Client: The target is PTS glucose transporter subunit IIABC from Aerococcus, possibly just one domain of it.

Its sequence: MFEFLKRKKEEPKKVNVRAFVEGDFVPLEEVSDPVFAQKMLGDGFALEPTDGRVKAPIAGRVNTVFPTKHAIGITTDDGIEVLLHLGFDTVNLEGKPFSSNVKEGDRVEVGDLLSTMDVEMIRQSEEASTTCALVFTNGQDKIANLDYEASGHVQVSDIVCTVTLK

The starting minibinder, 64 residues long: MDAYVEAMKEHEESEFTKFVERVIKTYLKAKGVEGVEEFNLVESLRDPDSREAVKEIIEKILLK

Computed backbone of the complex, before any changes:
Amino acid sequence: MFEFLKRKKEEPKKVNVRAFVEGDFVPLEEVSDPVFAQKMLGDGFALEPTDGRVKAPIAGRVNTVFPTKHAIGITTDDGIEVLLHLGFDTVNLEGKPFSSNVKEGDRVEVGDLLSTMDVEMIRQSEEASTTCALVFTNGQDKIANLDYEASGHVQVSDIVCTVTLK
Amino acid sequence: MDAYVEAMKEHEESEFTKFVERVIKTYLKAKGVEGVEEFNLVESLRDPDSREAVKEIIEKILLK
Repeated sequence: MFEFLKRKKEEPKKVNVRAFVEGDFVPLEEVSDPVFAQKMLGDGFALEPTDGRVKAPIAGRVNTVFPTKHAIGITTDDGIEVLLHLGFDTVNLEGKPFSSNVKEGDRVEVGDLLSTMDVEMIRQSEEASTTCALVFTNGQDKIANLDYEASGHVQVSDIVCTVTLK
Repeated sequence: MDAYVEAMKEHEESEFTKFVERVIKTYLKAKGVEGVEEFNLVESLRDPDSREAVKEIIEKILLK
């Protein structure tokens, strides 16, 4: 056990999470999908996009891109696992709204293009929603605190929340 | 769904399969299920007694 080596750096580490699309901030509990709204996959936030260019909100490695491309998993260097869920009830569109710019294993930096989502195609579907969610799927294990910085319209470069690690 | 299930059964060690398993565990913990650390996604998908329940979970949490 090397706890004596850590004594000089006992400050809580903080990581900024930026908007992954231009759009409007939505508290996660206000999303229409009940699994996400009840935080059953973790705490996080949602954005209602005004533009379909999806950018990396945090640096890390893409651990998965779902075959239908509606969801992307990222693992940060600090071991935080992020699920980016693009729209809701889009699976019956068979991936057509999404053009992935990344694949499993890719390193991404903040602001790198991850995907282009066709917001208008999704809006034309009566069953699908354009709302996107970001959740920290291992946040109960890794995150001590989330501080939200956003409450309205955001640009991709804006900080949405600050994560304090355990 | 059937294509996803077959892919996960054939590629048990893939990052996609591992990620799906971890997310299911997070969901099950949130529901208060006991013994979650013993859950194995691929074994559950291969078992006829649990296969349909696991498919329903995946669809509910990740494939919509």

What is the site like?

Consultant: It is a hydrophobic surface formed by target Val35, Met40, Leu41, Phe66 and Leu83, bordered by polar residues such as Asp33, Thr64 and Glu81. The binder meets it mainly with helices 2 and 4. All structures and changes in binding here are computed predictions, not measurements.

Client: Does the binder's Ile61Trp variant bind less or more avidly than our baseline, the starting design?

Consultant: Far less avidly, by prediction. Ile61, on helix 4, rests against target Val35 and Leu41. With tryptophan, no reliable binding arrangement emerges, which suggests the double ring is too bulky there.

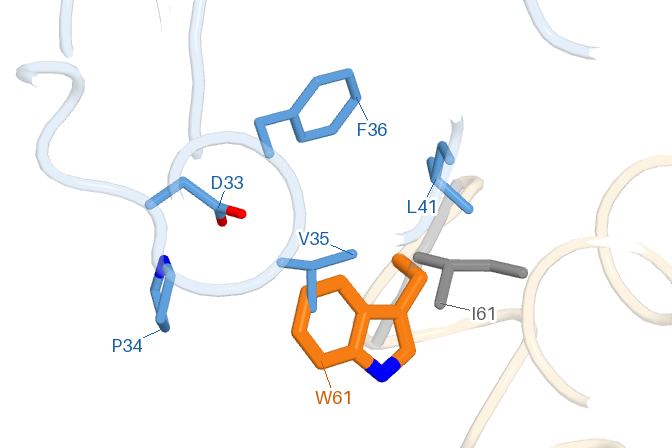
Ile61Trp laid onto the earlier design's pose near target Val35 and Leu41, with the old side chain gray, the new one orange and target residues blue. Throughout, dashed lines are the polar contacts of just the one model drawn; only those that persist from model to model count as bonds in the text.

Client: How does Phe19Ser change affinity?

Consultant: It is predicted to lower it sharply. Phe19, on helix 2, lies against target Thr64, Phe66, Gly73 and Leu83. The variant cannot be placed convincingly; a small, polar serine presumably leaves that largely nonpolar patch uncovered.

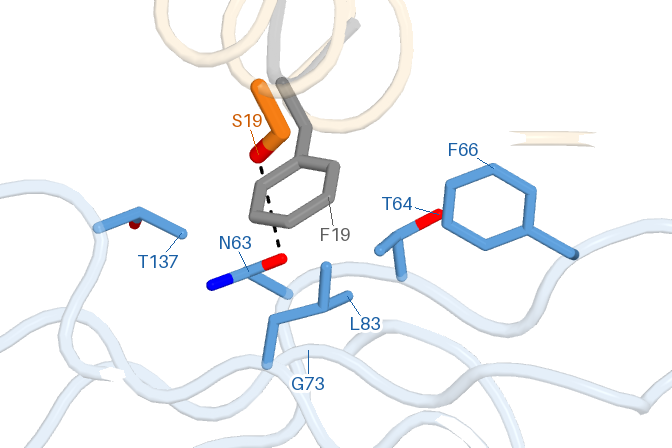
Phe19Ser beside target Thr64, Phe66, Gly73 and Leu83.

Client: Is Phe16Val an improvement over the baseline?

Consultant: No, it's a large predicted step backward. Phe16, on helix 2, covers target Thr64, Phe66 and Pro67. With valine the binder's position becomes uncertain, perhaps because a short, branched side chain lacks a ring's reach and flat face.

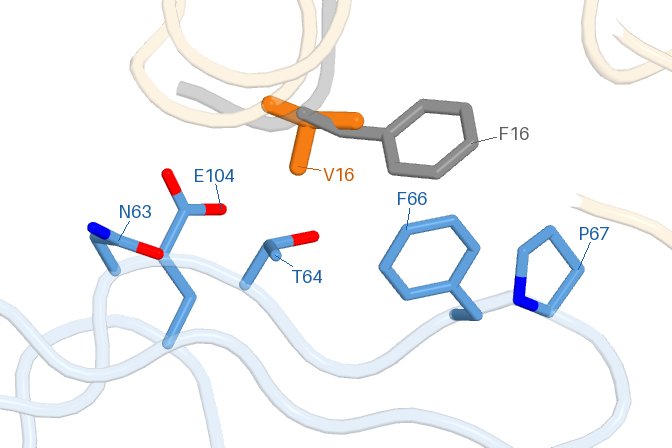
Phe16Val beside target Thr64, Phe66 and Pro67.

Client: I'm thinking about Glu15Arg with Val23Trp. Worth it?

Consultant: Probably not; binding is predicted to fall steeply. On helix 2, Glu15 touches target Glu104 and hydrogen-bonds to it through its own backbone, while Val23 nestles against target Leu41 and Thr137. The design yields no dependable complex. Crowding by tryptophan is plausible, but its effect cannot be separated from the charge reversal.

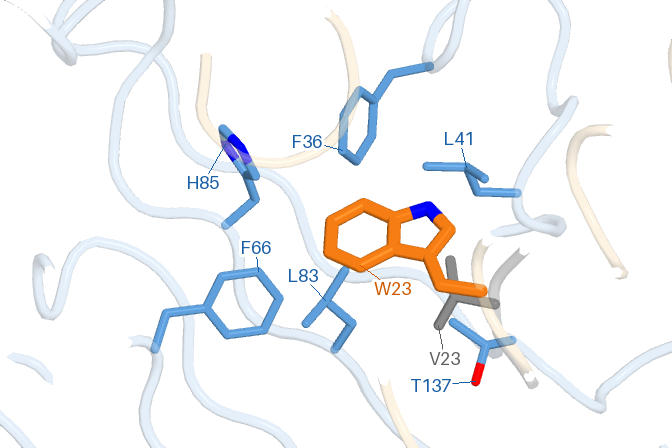
Val23Trp among target Phe36, Leu41, Leu83 and Thr137.

Client: Is Ala7Met with Lys31Ala tolerated without loss of affinity?

Consultant: Yes, and predicted affinity even improves, so this becomes the baseline. On helix 1, Ala7 has no lasting target contact, whereas methionine reaches target Pro67. On helix 2, alanine gives up most of Lys31's contact with target Met40. Binder Leu63 also gains contact with target Phe66. Added hydrophobic contact may help, but neither mutation can be credited alone.

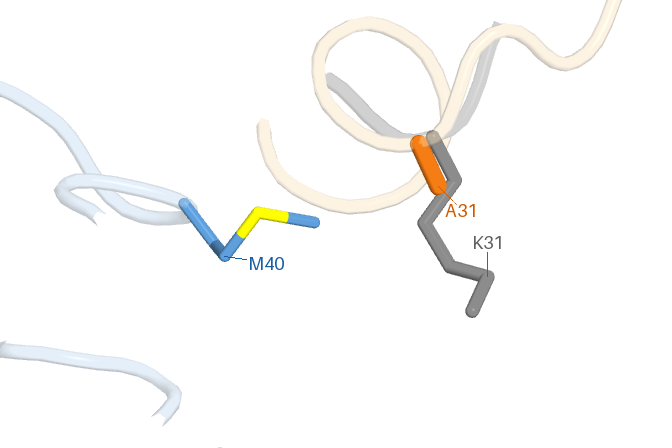
Lys31Ala beside target Met40.

Client: Does Val23Ala bind less or more avidly than this new baseline?

Consultant: Much less avidly, the prediction says. Alanine only grazes target Leu41 and no longer reaches Thr137, and binder Tyr27 loses its own contact with Leu41. Valine's two methyl groups seem to fill space that supports the neighboring packing.

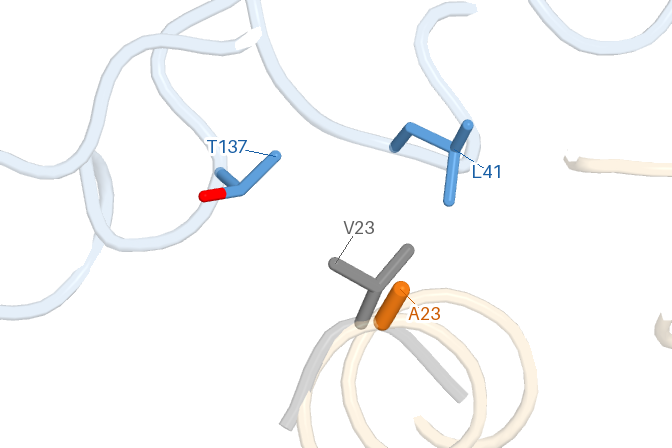
Val23Ala beside target Leu41 and Thr137.

Client: What does Ala30Arg do to affinity?

Consultant: It is expected to lower it. Ala30, on helix 2, sits against target Met40. Arginine keeps that contact and adds a hydrogen bond to the backbone of target Lys39, so the contacts don't explain the loss. An extra hydrogen bond need not be a net gain.

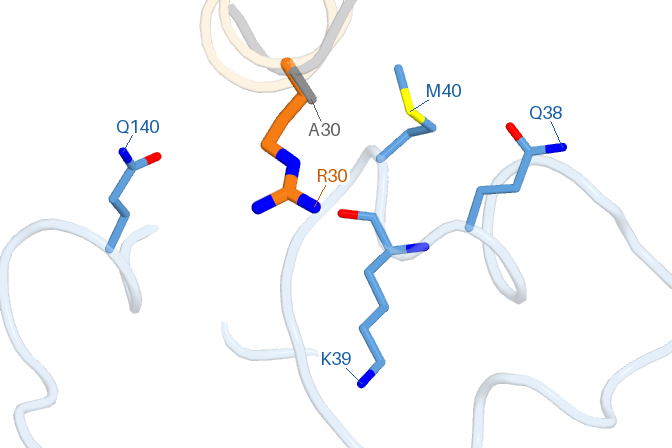
Ala30Arg near target Lys39 and Met40.

Client: Does Thr26Val with Ile57Leu improve on the baseline?

Consultant: No, it's a major step backward in computed binding. Thr26, on helix 2, touches target Leu41 and hydrogen-bonds to the backbone of target Thr137. Valine keeps the packing but has no hydroxyl for the bond, and binder Val23 loses contact with Thr137, although Phe19 gains target Gly73. The missing bond is a likely cause. Position 57, on helix 4, has no persistent target contact with either residue, but leucine could affect the binder's fold.

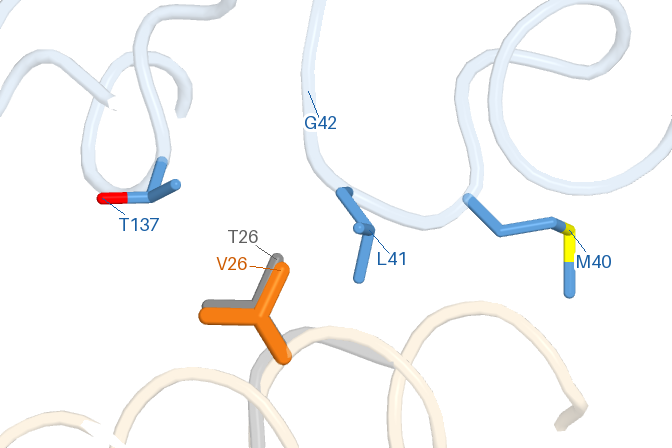
Thr26Val beside target Leu41 and Thr137.

Client: Would Lys29Arg with Ile61Thr be worthwhile?

Consultant: Not for binding; little change is expected, and the baseline stays. Position 29, on helix 2, engages the target with neither residue. Threonine at 61 keeps target Leu41 but loses Val35, while binder Phe19 gains target Gly73. Being branched like isoleucine, threonine may preserve enough of the fit.

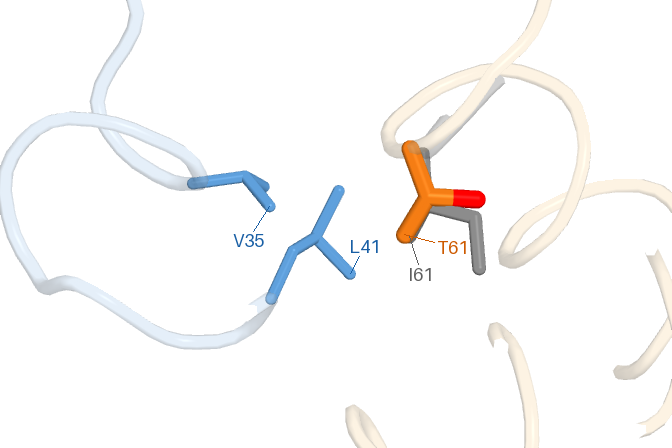
Ile61Thr beside target Val35 and Leu41.

Client: Can the binder take Lys29His with Ala31Tyr without losing affinity?

Consultant: No, affinity is predicted to drop. Histidine brushes target Gln140, where lysine has no steady partner, and tyrosine leans on target Met40, which alanine hardly reaches. These added contacts don't account for the decline, and either mutation could be responsible.

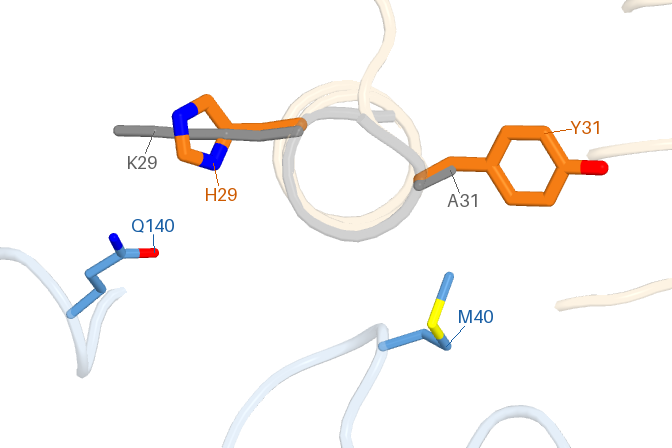
Ala31Tyr and Lys29His near target Met40 and Gln140.

Client: Would Phe16His with Thr26Asn bind less or more avidly?

Consultant: About equally avidly, as modelled, so the baseline stands. His16 keeps contact with target Thr64 and Phe66 and adds a hydrogen bond to Thr64, but leaves Pro67. Asn26 retains threonine's contacts and adds a bond to the backbone of target Leu41. Elsewhere, binder Glu15, Phe19 and Val20 gain target Asn63, Thr137 and Phe66 respectively, while binder Tyr4 loses its hydrogen bonds to target Thr68 and Met7 leaves target Pro67. Gains and losses may cancel.

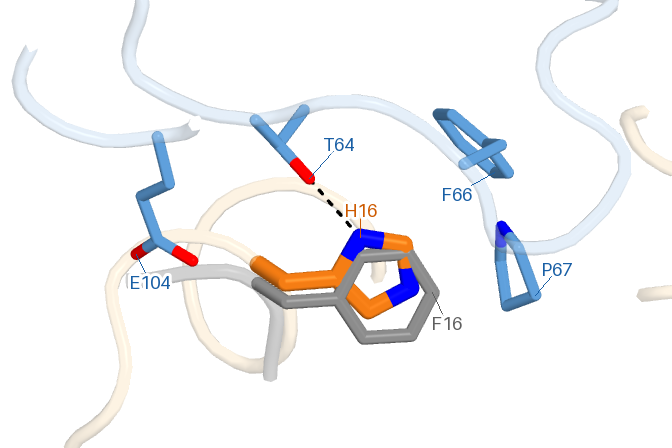
Phe16His beside target Thr64, Phe66 and Pro67.

Client: How does Val23Tyr affect affinity?

Consultant: It is predicted to lower it greatly. Valine's fit against target Leu41 and Thr137 gives way to an ill-defined complex. Since alanine also fares badly, I infer a narrow size window, with alanine too small and an aromatic ring too large.

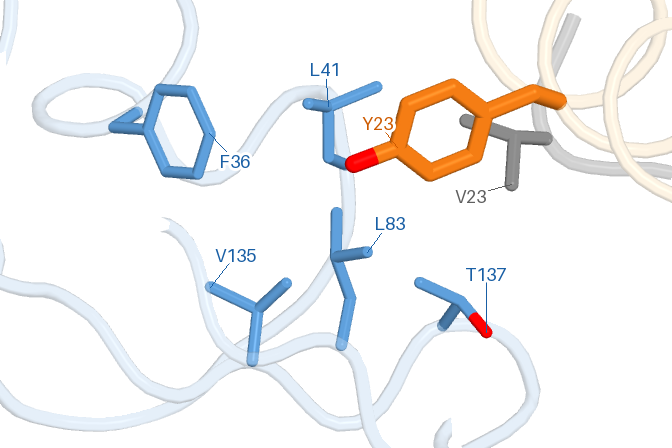
Val23Tyr among target Phe36, Leu41, Leu83 and Thr137.

Client: Is Phe19Tyr with Val23Ala an improvement?

Consultant: No, predicted binding takes a long step backward. Phe19 and Val23 normally cover the patch from target Phe66 to Leu41, and this design has no trustworthy placement. Tyrosine's hydroxyl may be awkward to bury, but Val23Ala is already very damaging alone, so tyrosine's share is unclear.

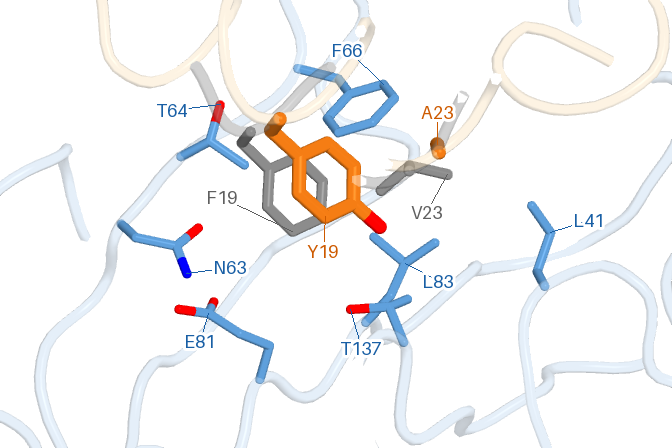
Phe19Tyr and Val23Ala near target Leu41, Phe66, Leu83 and Thr137.

Client: I'm considering His11Asn. Is it worth making?

Consultant: Not for binding; no real change is expected, so it isn't carried forward. Position 11 lies in a binder loop, and neither side chain stays in touch with the target.

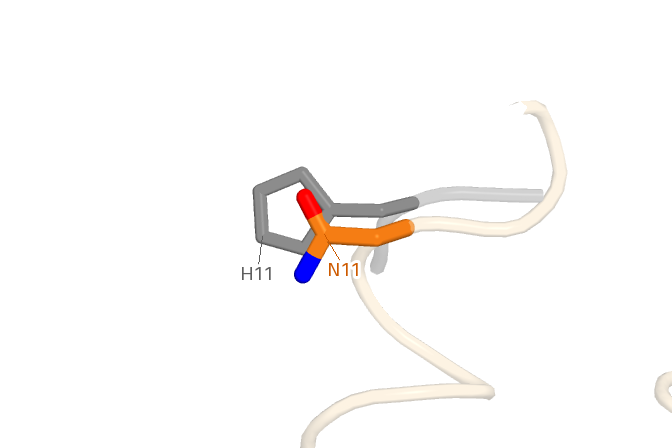
His11Asn, with no target residue close enough to be drawn.

Client: Is Arg22Tyr tolerated without loss of affinity?

Consultant: No, a large loss is predicted. Arg22, on helix 2, lies against target Glu81 and forms a salt bridge with it. The variant has no clear bound position, plausibly because neutral tyrosine cannot replace that charge pairing.

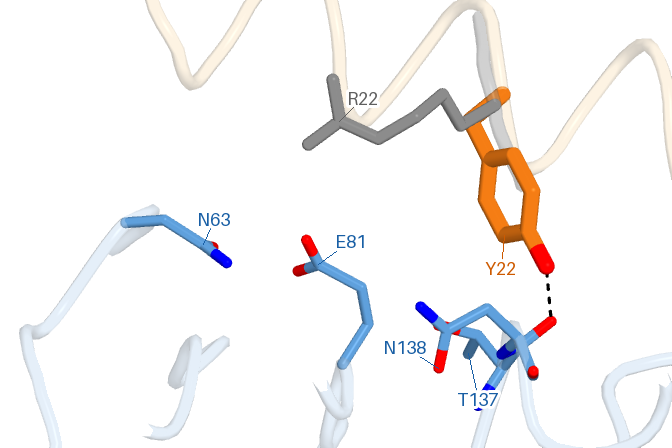
Arg22Tyr near target Asn63, Glu81 and Thr137.

Client: Does Ile61Ala with Lys64Asn bind less or more avidly than the baseline?

Consultant: Far less avidly, by prediction. Ile61 meets target Val35 and Leu41, while Lys64, at the binder's tail, touches target Phe36 and forms a salt bridge with Asp33. No credible complex emerges. Removing both hydrophobic bulk and a positive charge may be too costly, though either could dominate.

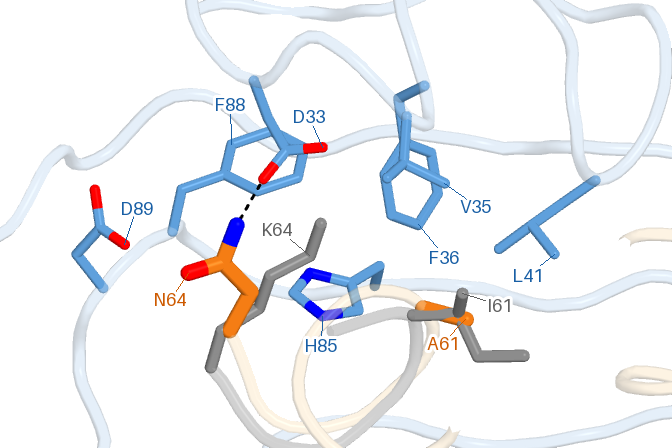
Lys64Asn and Ile61Ala near target Asp33, Val35, Phe36 and Leu41.

Client: How does Phe16His alone change affinity?

Consultant: It is predicted to raise it, and this design becomes the baseline. Histidine keeps a flat ring against target Thr64 and Phe66 and hydrogen-bonds to Thr64, which phenylalanine's side chain cannot do. Binder Phe19 gains target Gly73, and Val20 gains target Phe66. That apparently outweighs losing Tyr4's bonds to target Thr68 and the contacts of positions 7 and 16 with target Pro67. It also suggests that Thr26Asn offsets the benefit in the earlier pairing.

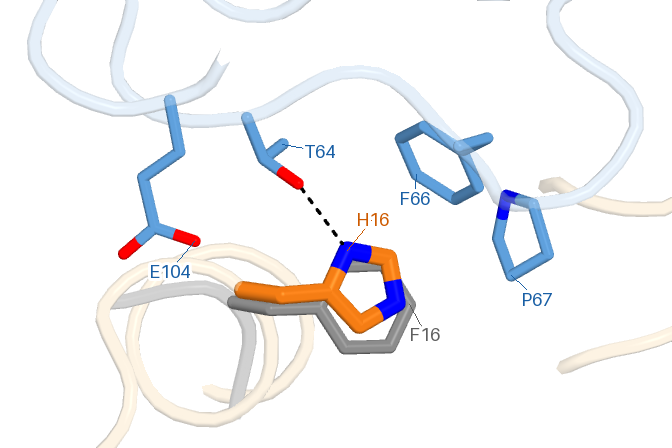
Phe16His near target Thr64, Phe66, Pro67 and Glu104.

Client: Is Thr26Pro an improvement over that baseline?

Consultant: No, it's a large step backward in modelled binding. Threonine touches target Leu41 and bonds to the backbone of Thr137; with proline, the binder's placement is unresolved. Proline lacks the hydroxyl and may also distort helix 2.

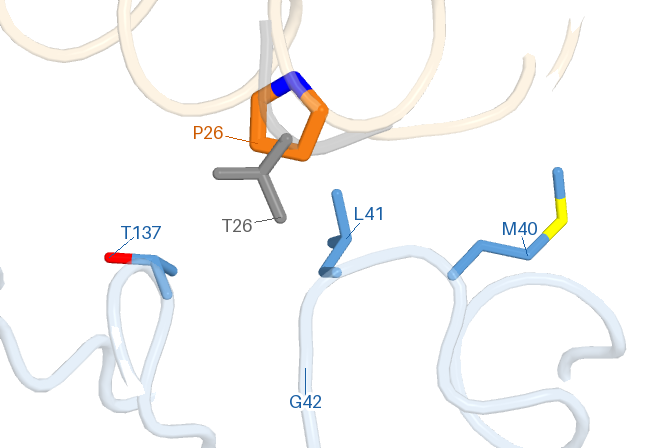
Thr26Pro beside target Leu41, Gly42 and Thr137.

Client: Which design is best overall?

Consultant: The one carrying Ala7Met, Phe16His and Lys31Ala. It is predicted to bind far better than the start, and its interface is modelled with confidence.

Its sequence: MDAYVEMMKEHEESEHTKFVERVIKTYLKAAGVEGVEEFNLVESLRDPDSREAVKEIIEKILLK

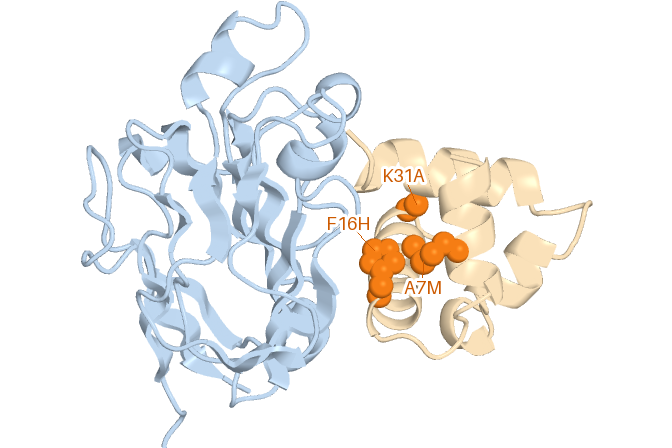
The whole final complex, with the target pale blue, the binder pale orange and the side chains from Ala7Met, Phe16His and Lys31Ala as orange spheres.

Client: So what does this target want from a binder?

Consultant: The predictions favor a closely fitted hydrophobic center. On helix 2, that means Phe19 against target Phe66 and Leu83, and a valine-sized residue at 23 against target Leu41. Binder Tyr27 and Leu62 extend the packing, though neither is varied here. Position 61 seems to suit a medium, branched side chain: isoleucine, with threonine tolerated in one pairing.

Around that center, they favor matched polar groups: a ring at 16, preferably histidine bonding to target Thr64; Arg22 opposite target Glu81; and Thr26 donating a hydrogen bond to the backbone of target Thr137. Lys64 opposite target Asp33 looks worth keeping, as do Met7 and Ala31, although that evidence comes from paired mutations.

They disfavor large aromatics at 23 or 61, small replacements at 16, 19 or 23, tyrosine at 22, proline at 26 and arginine at 30. Matching size and polarity appears to matter more here than simply adding contacts.